User: The target is a Down syndrome cell adhesion molecule-like protein from Euarchontoglires, possibly just one domain of it. The binder is a nanobody.

Target sequence: PDGPPQEVHLEPISSQSIRVTWKAPKKHLQNGIIRGYQIGYREYSTGGNFQFNIISIDTTGDSEVYTLDNLHKFTQYGLVVQACNRAGTGPSSQEIITTTLEDVPSYPPENVQAIATSPESISISWSTLSKEALNGILQGFRVIYWANLMDG

Starting nanobody: QVQLVESGGGLVQAGGSLRLSCAASGRTSGLDVTGWFRQAQGKEREFVATIFWFDGSTYYTNSVKGRFTISRDDATNTVYLQMNSLKPEDTAIYYCAAAWSIAVDQLDEPSAYDYWGQGTQVTVSS

Folding the sequences together gives this model.
């Protein structure tokens, strides 16, 4: 094909998956029967080369949907789509970015310390989590405490 | 379904300041960008500023750089536009817009945004 897929849209549907929708290239740019598509994706903030998933189609419709899964949580991805005919693969759509959804943090806070500051008070401190461990935007911390009253 | 509600518009003297708010509700998880457009009487809707959810990166149209600041409060799903040193040419209806995905070179294209607010009027008198 001489033209890219049209109307590429991304919707993050879970912390590790993105729904991709698109339309076939303009008819006069298809240069034959469209047999499939390639979806290229990469982690956008780090750059790098695209990885491609090959999608074969057997439908006569011009609208397509595909769920890209096994992605990293709360991670910005750039995606392109290319149409394929018998002669080969056409040009990429414009790169579109989206972010997979938030999920629970992977690790607890580190360096948790509790220091008695008086007979009736404790100071608690900790290190914040790394970006890779957060899986989302940090909203706060919950401190859970109890008295351990052991007599033997 | 995402709903966007703007507030904070009004009448202000040239050189003054206003702060617009855009509160998002509904299925707001996964919105990638939220930003502001404006439409003056008889003109097309034009880009003002946008902010990315992932890293807080901000982008501005040239005519507002240094005067307007976009920010967000993740706890309340609210995006703000602080407008300082206002000029009569800033008079417009200001619209909040948001998208699940966007091409970085289409941040200024209204068709790239999935959801729109109803708009809030800003009038700057000379």
């Amino acid at each position: 094909p001489d033209g890219p897929p049209q109307e590429v849209h991304l919707e993050p549907i879970s912390s590790q998956s993105i729904r991709v929708t698109w339309k076939a290239p303009k008819k006069h740019l298809q240069n034959g029967i469209i047999r499939g598509y390639q979806i290229g994706y990469r982690e956008y903030s780090t750059g790098g080369n695209f990885q491609f998933n090959i999608i074969s189609i057997d439908t006569t419709g011009d609208s397509e949907v595909y769920t890209l899964d096994n992605l990293h949580k709360f991670t910005q991805y750039g995606l392109v789509v290319q149409a394929c005919n018998r002669a080969g693969t056409g040009p990429s759509s414009q790169e579109i970015i989206t972010t997979t959804l938030e999920d629970v943090p992977s690790y607890p806070p580190e360096n948790v310390q509790a220091i008695a500051t008086s007979p009736e008070s404790i100071s608690i401190s900790w290190s914040t989590l790394s970006k890779e461990a957060l899986n989302g935007i940090l909203q706060g911390f919950r401190v859970i405490y109890w008295a351990n009253l052991m007599d033997g | 379904q995402v709903q966007l509600v703007e507030s904070g518009g009004g009448l202000v003297q040239a050189g003054g300041s206003l702060r617009l708010s855009c509160a998002a509700s509904g299925r707001t998880s996964g919105l990638d960008v939220t930003g502001w457009f404006r439409q003056a009487q008889g003109k097309e809707r034009e880009f003002v500023a946008t902010i990315f959810w992932f890293d807080g990166s901000t982008y501005y149209t040239n005519s507002v750089k240094g005067r307007f600041t976009i920010s967000r409060d993740d706890a309340t799903n609210t995006v703000y536009l602080q407008m300082n040193s206002l000029k009569p040419e800033d008079t417009a209806i200001y619209y909040c817009a948001a998208a699940w995905s966007i091409a970085v070179d289409q941040l200024d294209e209204p068709s790239a945004y999935d959801y729109w607010g109803q708009g809030t009027q800003v009038t700057v008198s000379s």

What is the site like?

Expert: It consists mostly of strands, including target residues H9 to P12 and I96 to T99, with loop residues such as F74 and Q94 and the helical Y44. Numbering is sequential along each chain, not an antibody scheme. All structures and binding effects here are predicted, and none is measured. Each trial is compared with the parent, the best design so far.

User: What do F54L in CDR2 and Q106S in CDR3 do together?

Expert: Predicted binding is greatly reduced. In the parent, F54 lies against target F74, T75, Q76 and T99, while Q106 hydrogen-bonds to target Q94. The variant has no reliable pose, and the two substitutions' effects cannot be separated.

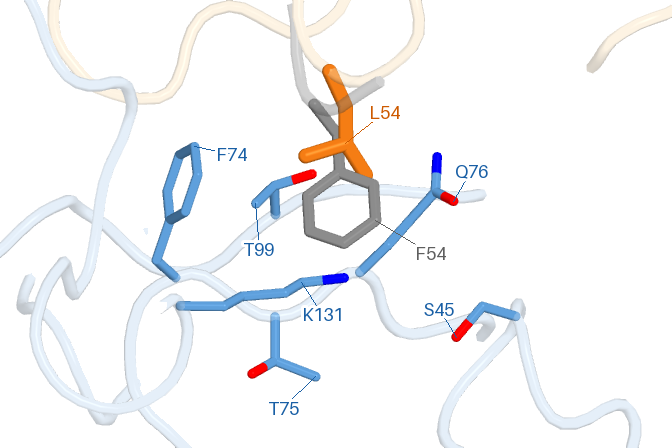
F54L near target F74, T75, Q76 and T99, with the old side chain gray, the new one orange and target residues blue. These views use one predicted model apiece and draw its polar contacts as dashes; the description keeps to bonds found in a majority of the models.

User: How does G30D in CDR1 fare?

Expert: It is strongly disfavored by the calculation. G30 only grazes target P12 and L101, and with aspartate the nanobody cannot be placed confidently. The loop may need glycine's small size or backbone freedom.

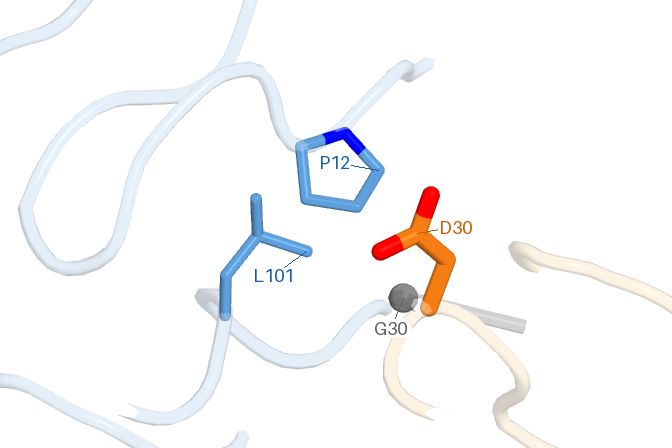
G30D beside target P12 and L101.

User: And S29V, next door?

Expert: Predicted binding is essentially unchanged. Serine brushes target L101, and valine rests against it more fully, but this hydrophobic contact brings no clear benefit. The parent keeps serine.

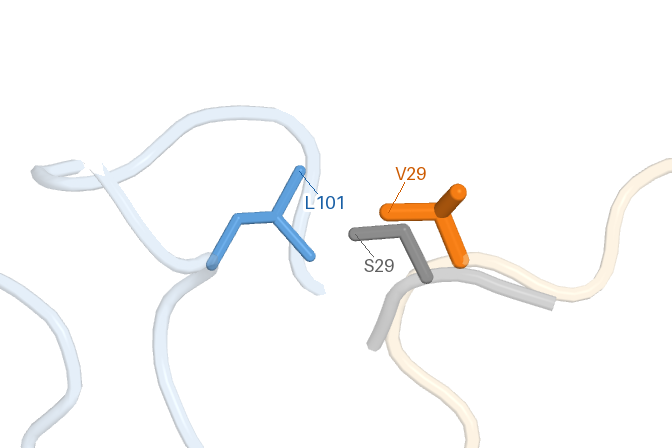
S29V beside target L101.

User: What about W100P in CDR3?

Expert: It is predicted to be tolerated, without a gain, so tryptophan stays. Proline gives up the packing against target E11 and P12 but retains the backbone hydrogen bond to target T98. That suggests the main chain matters more here than the large ring.

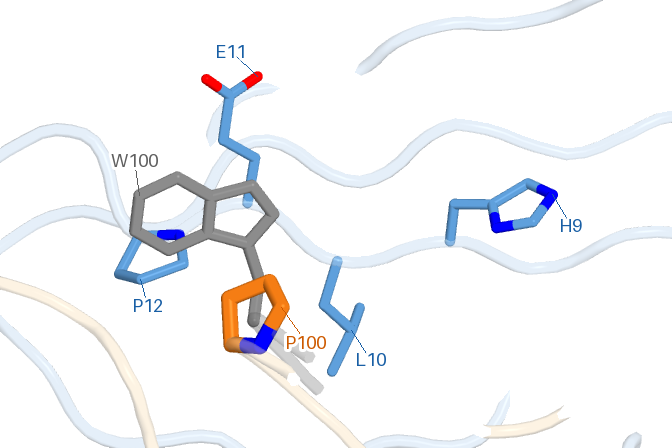
W100P alongside target H9, L10, E11 and P12.

User: What happens with F54Q?

Expert: This substitution is predicted to be severely damaging. A flexible amide replaces the ring that lies against target F74 and its neighbors, and no dependable pose emerges. Glutamine apparently cannot stand in for that packing.

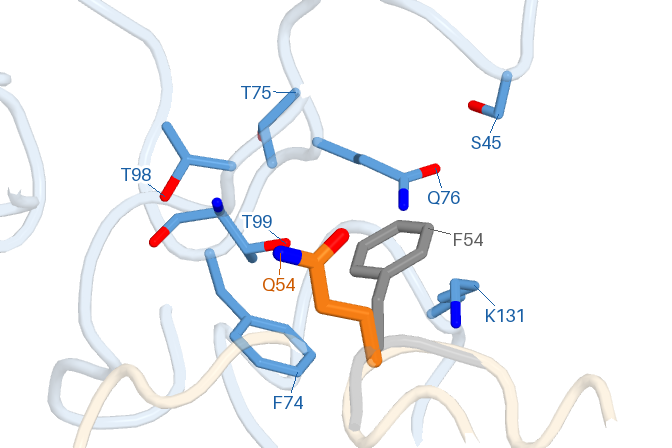
F54Q, overlaid on the parent's pose, near target F74, Q76 and T99.

User: How does the calculation treat A103W in CDR3?

Expert: It is disfavored. Alanine sits against target Q94, whereas the tryptophan variant has no well-defined placement. The bulky ring may be too much for this space.

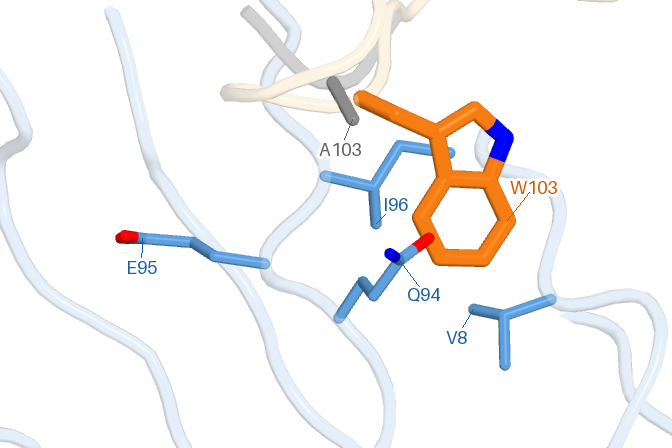
A103W near target Q94, E95 and I96.

User: What does G30Y do?

Expert: Predicted binding is sharply reduced. Glycine's light touch on target P12 and L101 gives way to an uncertain pose. Since tyrosine and aspartate fare alike, losing glycine seems a likelier cause than charge.

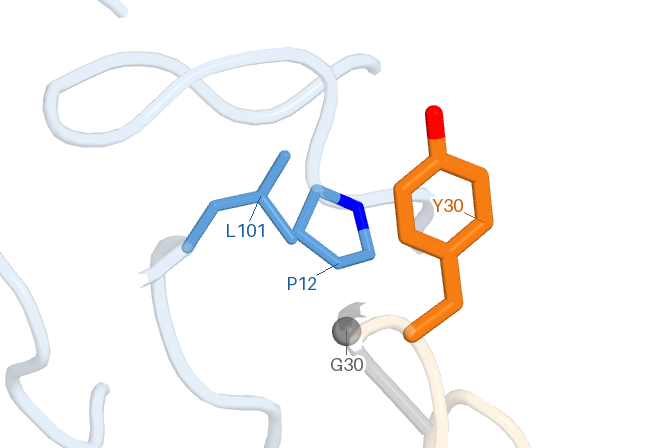
G30Y beside target P12 and L101.

User: And G30M combined with S101Y in CDR3?

Expert: The calculation heavily disfavors the pair, and gives it no trustworthy pose. The parent's S101 hydrogen-bonds to the backbone of target L10 and nestles against target L10 and T98. Tyrosine could disrupt that close fit, but losing G30 might explain the result by itself.

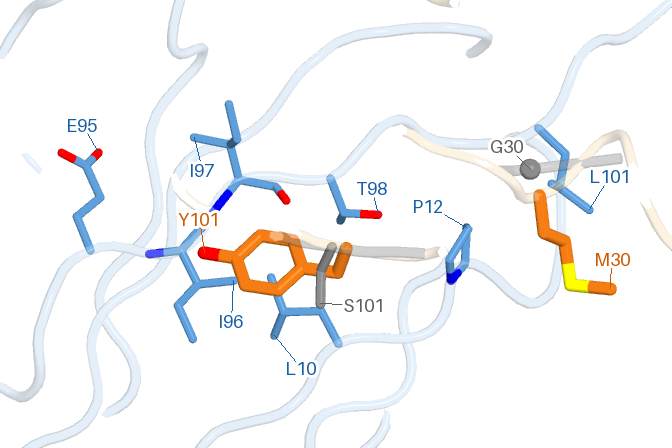
S101Y and G30M, overlaid on the parent's pose, with target L10, P12, T98 and L101.

User: What about A103V with D114R, both in CDR3?

Expert: Predicted binding is improved, and this variant becomes the parent. Valine keeps alanine's contact with target Q94 and also reaches target I96. Binder S101 now packs against I96 too, and binder I102 against target I97. Meanwhile, binder D105 loses its hydrogen bond to Q94, and binder Q106 its packing there.

A modest hydrophobic side chain plausibly suits these isoleucines. Position 114 makes no lasting target contact before or after, but its charge reversal could still contribute.

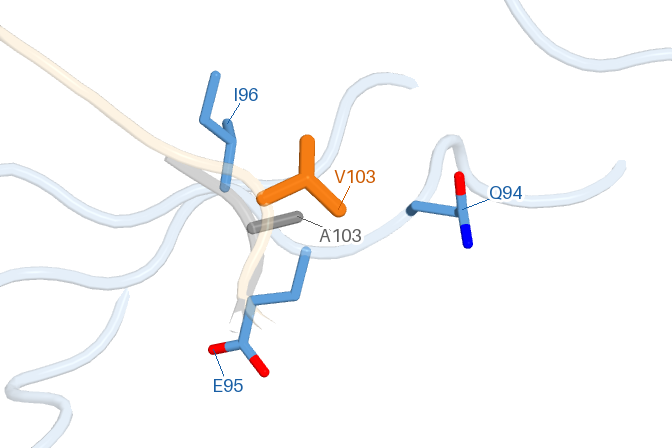
A103V near target Q94, E95 and I96.

User: How do D32L in CDR1 and W100F fare together?

Expert: They are predicted to be advantageous, and both are carried forward. Leucine gives up aspartate's hydrogen bond to target T99, keeps the contact with target T98 and adds one with target I97. Phenylalanine retains target P12 and the backbone bond to T98, though not target E11 in this model. Elsewhere, binder F54 loses target T75 and Q76, and framework D74 loses target I137.

Covering more of I97 with a nonpolar side chain may help, but neither substitution is tested alone.

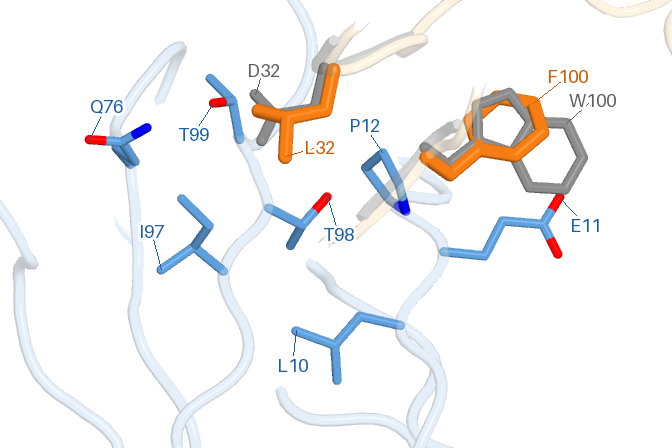
W100F and D32L with target E11, P12, I97, T98 and T99.

User: What is the effect of V104T in CDR3?

Expert: Predicted binding is reduced, so valine stays. Both residues touch target Y44 and form a backbone hydrogen bond with target E95, while the other packing contact shifts from E95 to target I97. Threonine is similar in shape but swaps a methyl for a hydroxyl, which probably suits this greasy patch less well.

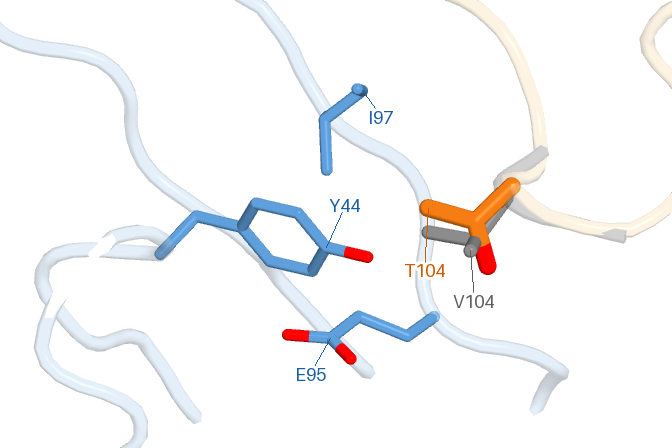
V104T among target Y44, E95 and I97.

User: And F54D?

Expert: It is favored by the calculation and joins the parent. Aspartate keeps the ring's contacts with target F74 and T99 and adds a hydrogen bond to T99. Its short carboxylate may be well placed for that bond. The glutamine and leucine variants come from an earlier parent, in which D32 bonds to T99, so they are not direct comparisons.

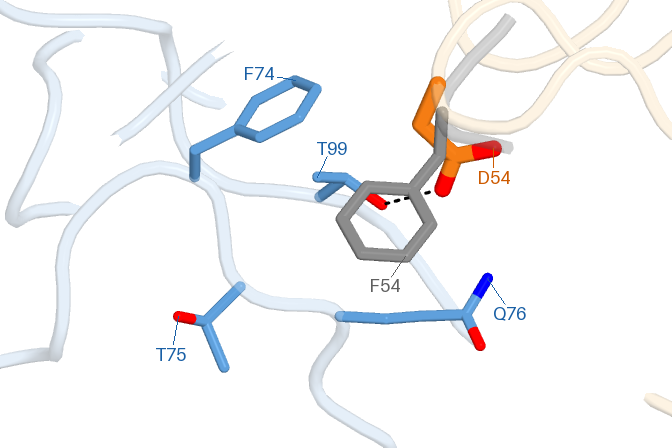
F54D near target F74, T75, Q76 and T99.

User: What do D54R and V103I do?

Expert: Together they are predicted to be very damaging, and neither is kept. Arginine still touches target F74 and hydrogen-bonds to its backbone, but loses target T99 entirely. Isoleucine contacts target Q94 and I96 just as valine does. The contacts point toward position 54, although the extra bulk at 103 could also matter.

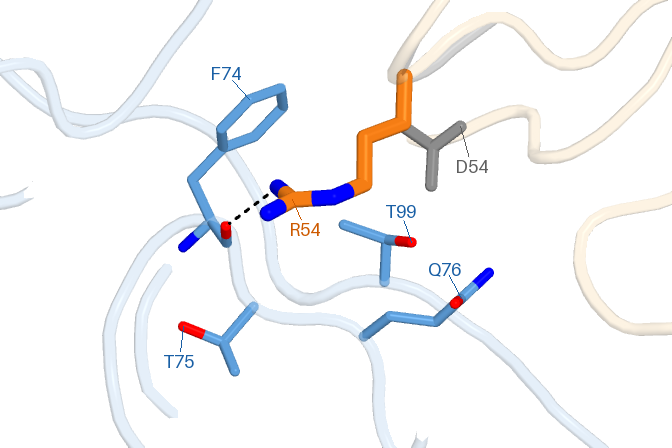
D54R near target F74, T75, Q76 and T99.

User: How about G30I with F100M?

Expert: The calculation disfavors them, so the parent stands. Isoleucine, like glycine, only skims target P12 and L101. F100 touches target E11 and P12 in this parent, and methionine loses P12 while keeping the backbone bond to target T98. Framework D74 regains target I137. Because proline at 100 also loses P12 without a predicted cost, replacing glycine is the likelier cause, though it is not isolated.

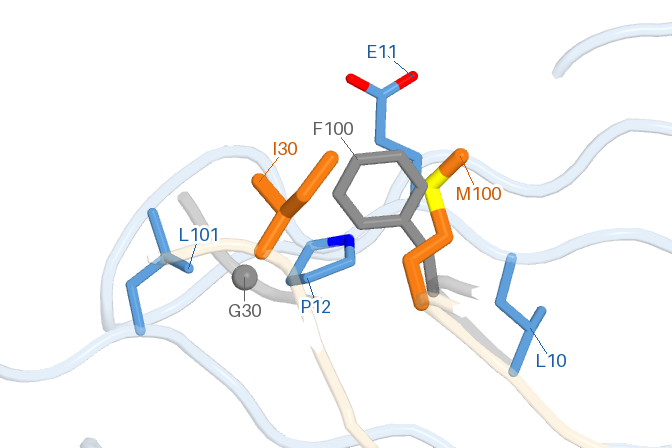
F100M and G30I with target L10, E11, P12 and L101.

User: What does V33I in CDR1 do?

Expert: It leaves predicted binding about the same and is not retained. Neither side chain has a stable target contact. The effect appears indirect: binder V104 gains target I97 but loses its packing and backbone bond with target E95.

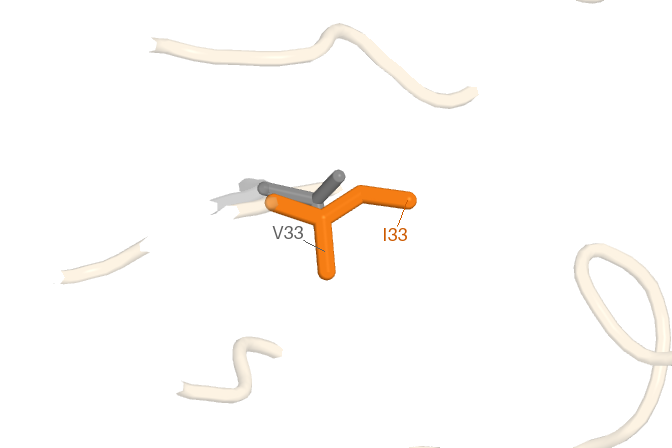
V33I, with no target residue close enough to be drawn.

User: Which design is best overall?

Expert: The one carrying D32L, F54D, W100F, A103V and D114R. Its predicted binding is greatly improved over the start, and the modelled interface is moderately confident.

Final nanobody: QVQLVESGGGLVQAGGSLRLSCAASGRTSGLLVTGWFRQAQGKEREFVATIFWDDGSTYYTNSVKGRFTISRDDATNTVYLQMNSLKPEDTAIYYCAAAFSIVVDQLDEPSAYRYWGQGTQVTVSS

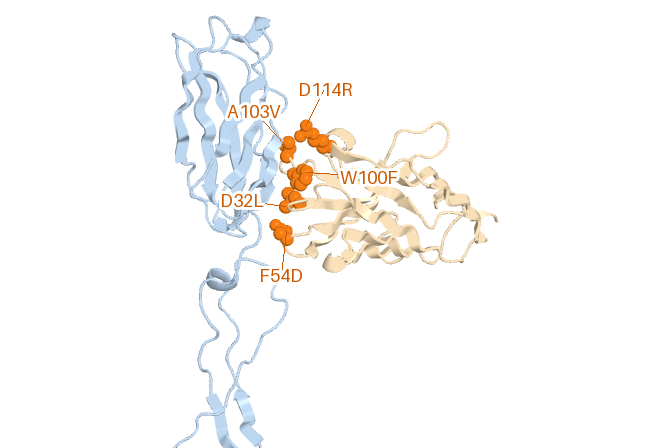
The whole final complex, with the target pale blue, the binder pale orange and side chains that differ from the start as orange spheres.

User: So what does this target want from a binder?

Expert: The predictions favor a CDR3 that runs along the target's strands, with backbone hydrogen bonds from binder F100, I102 and V104 to target T98, I97 and E95. Moderately sized hydrophobic side chains line this surface: binder L32 and I102 on target I97, V103 on target I96, and V104 on target Y44. Position 100 accepts rings of quite different sizes.

The favored polar contacts are binder D54 to target T99, S101 to the target L10 backbone, and Q106 to target Q94, although serine and glutamine are never replaced alone.

The predictions argue against replacing binder G30, or placing tryptophan at 103, threonine at 104 or glutamine at 54. Leucine or arginine at 54 and tyrosine at 101 are also suspect, on evidence from paired substitutions only.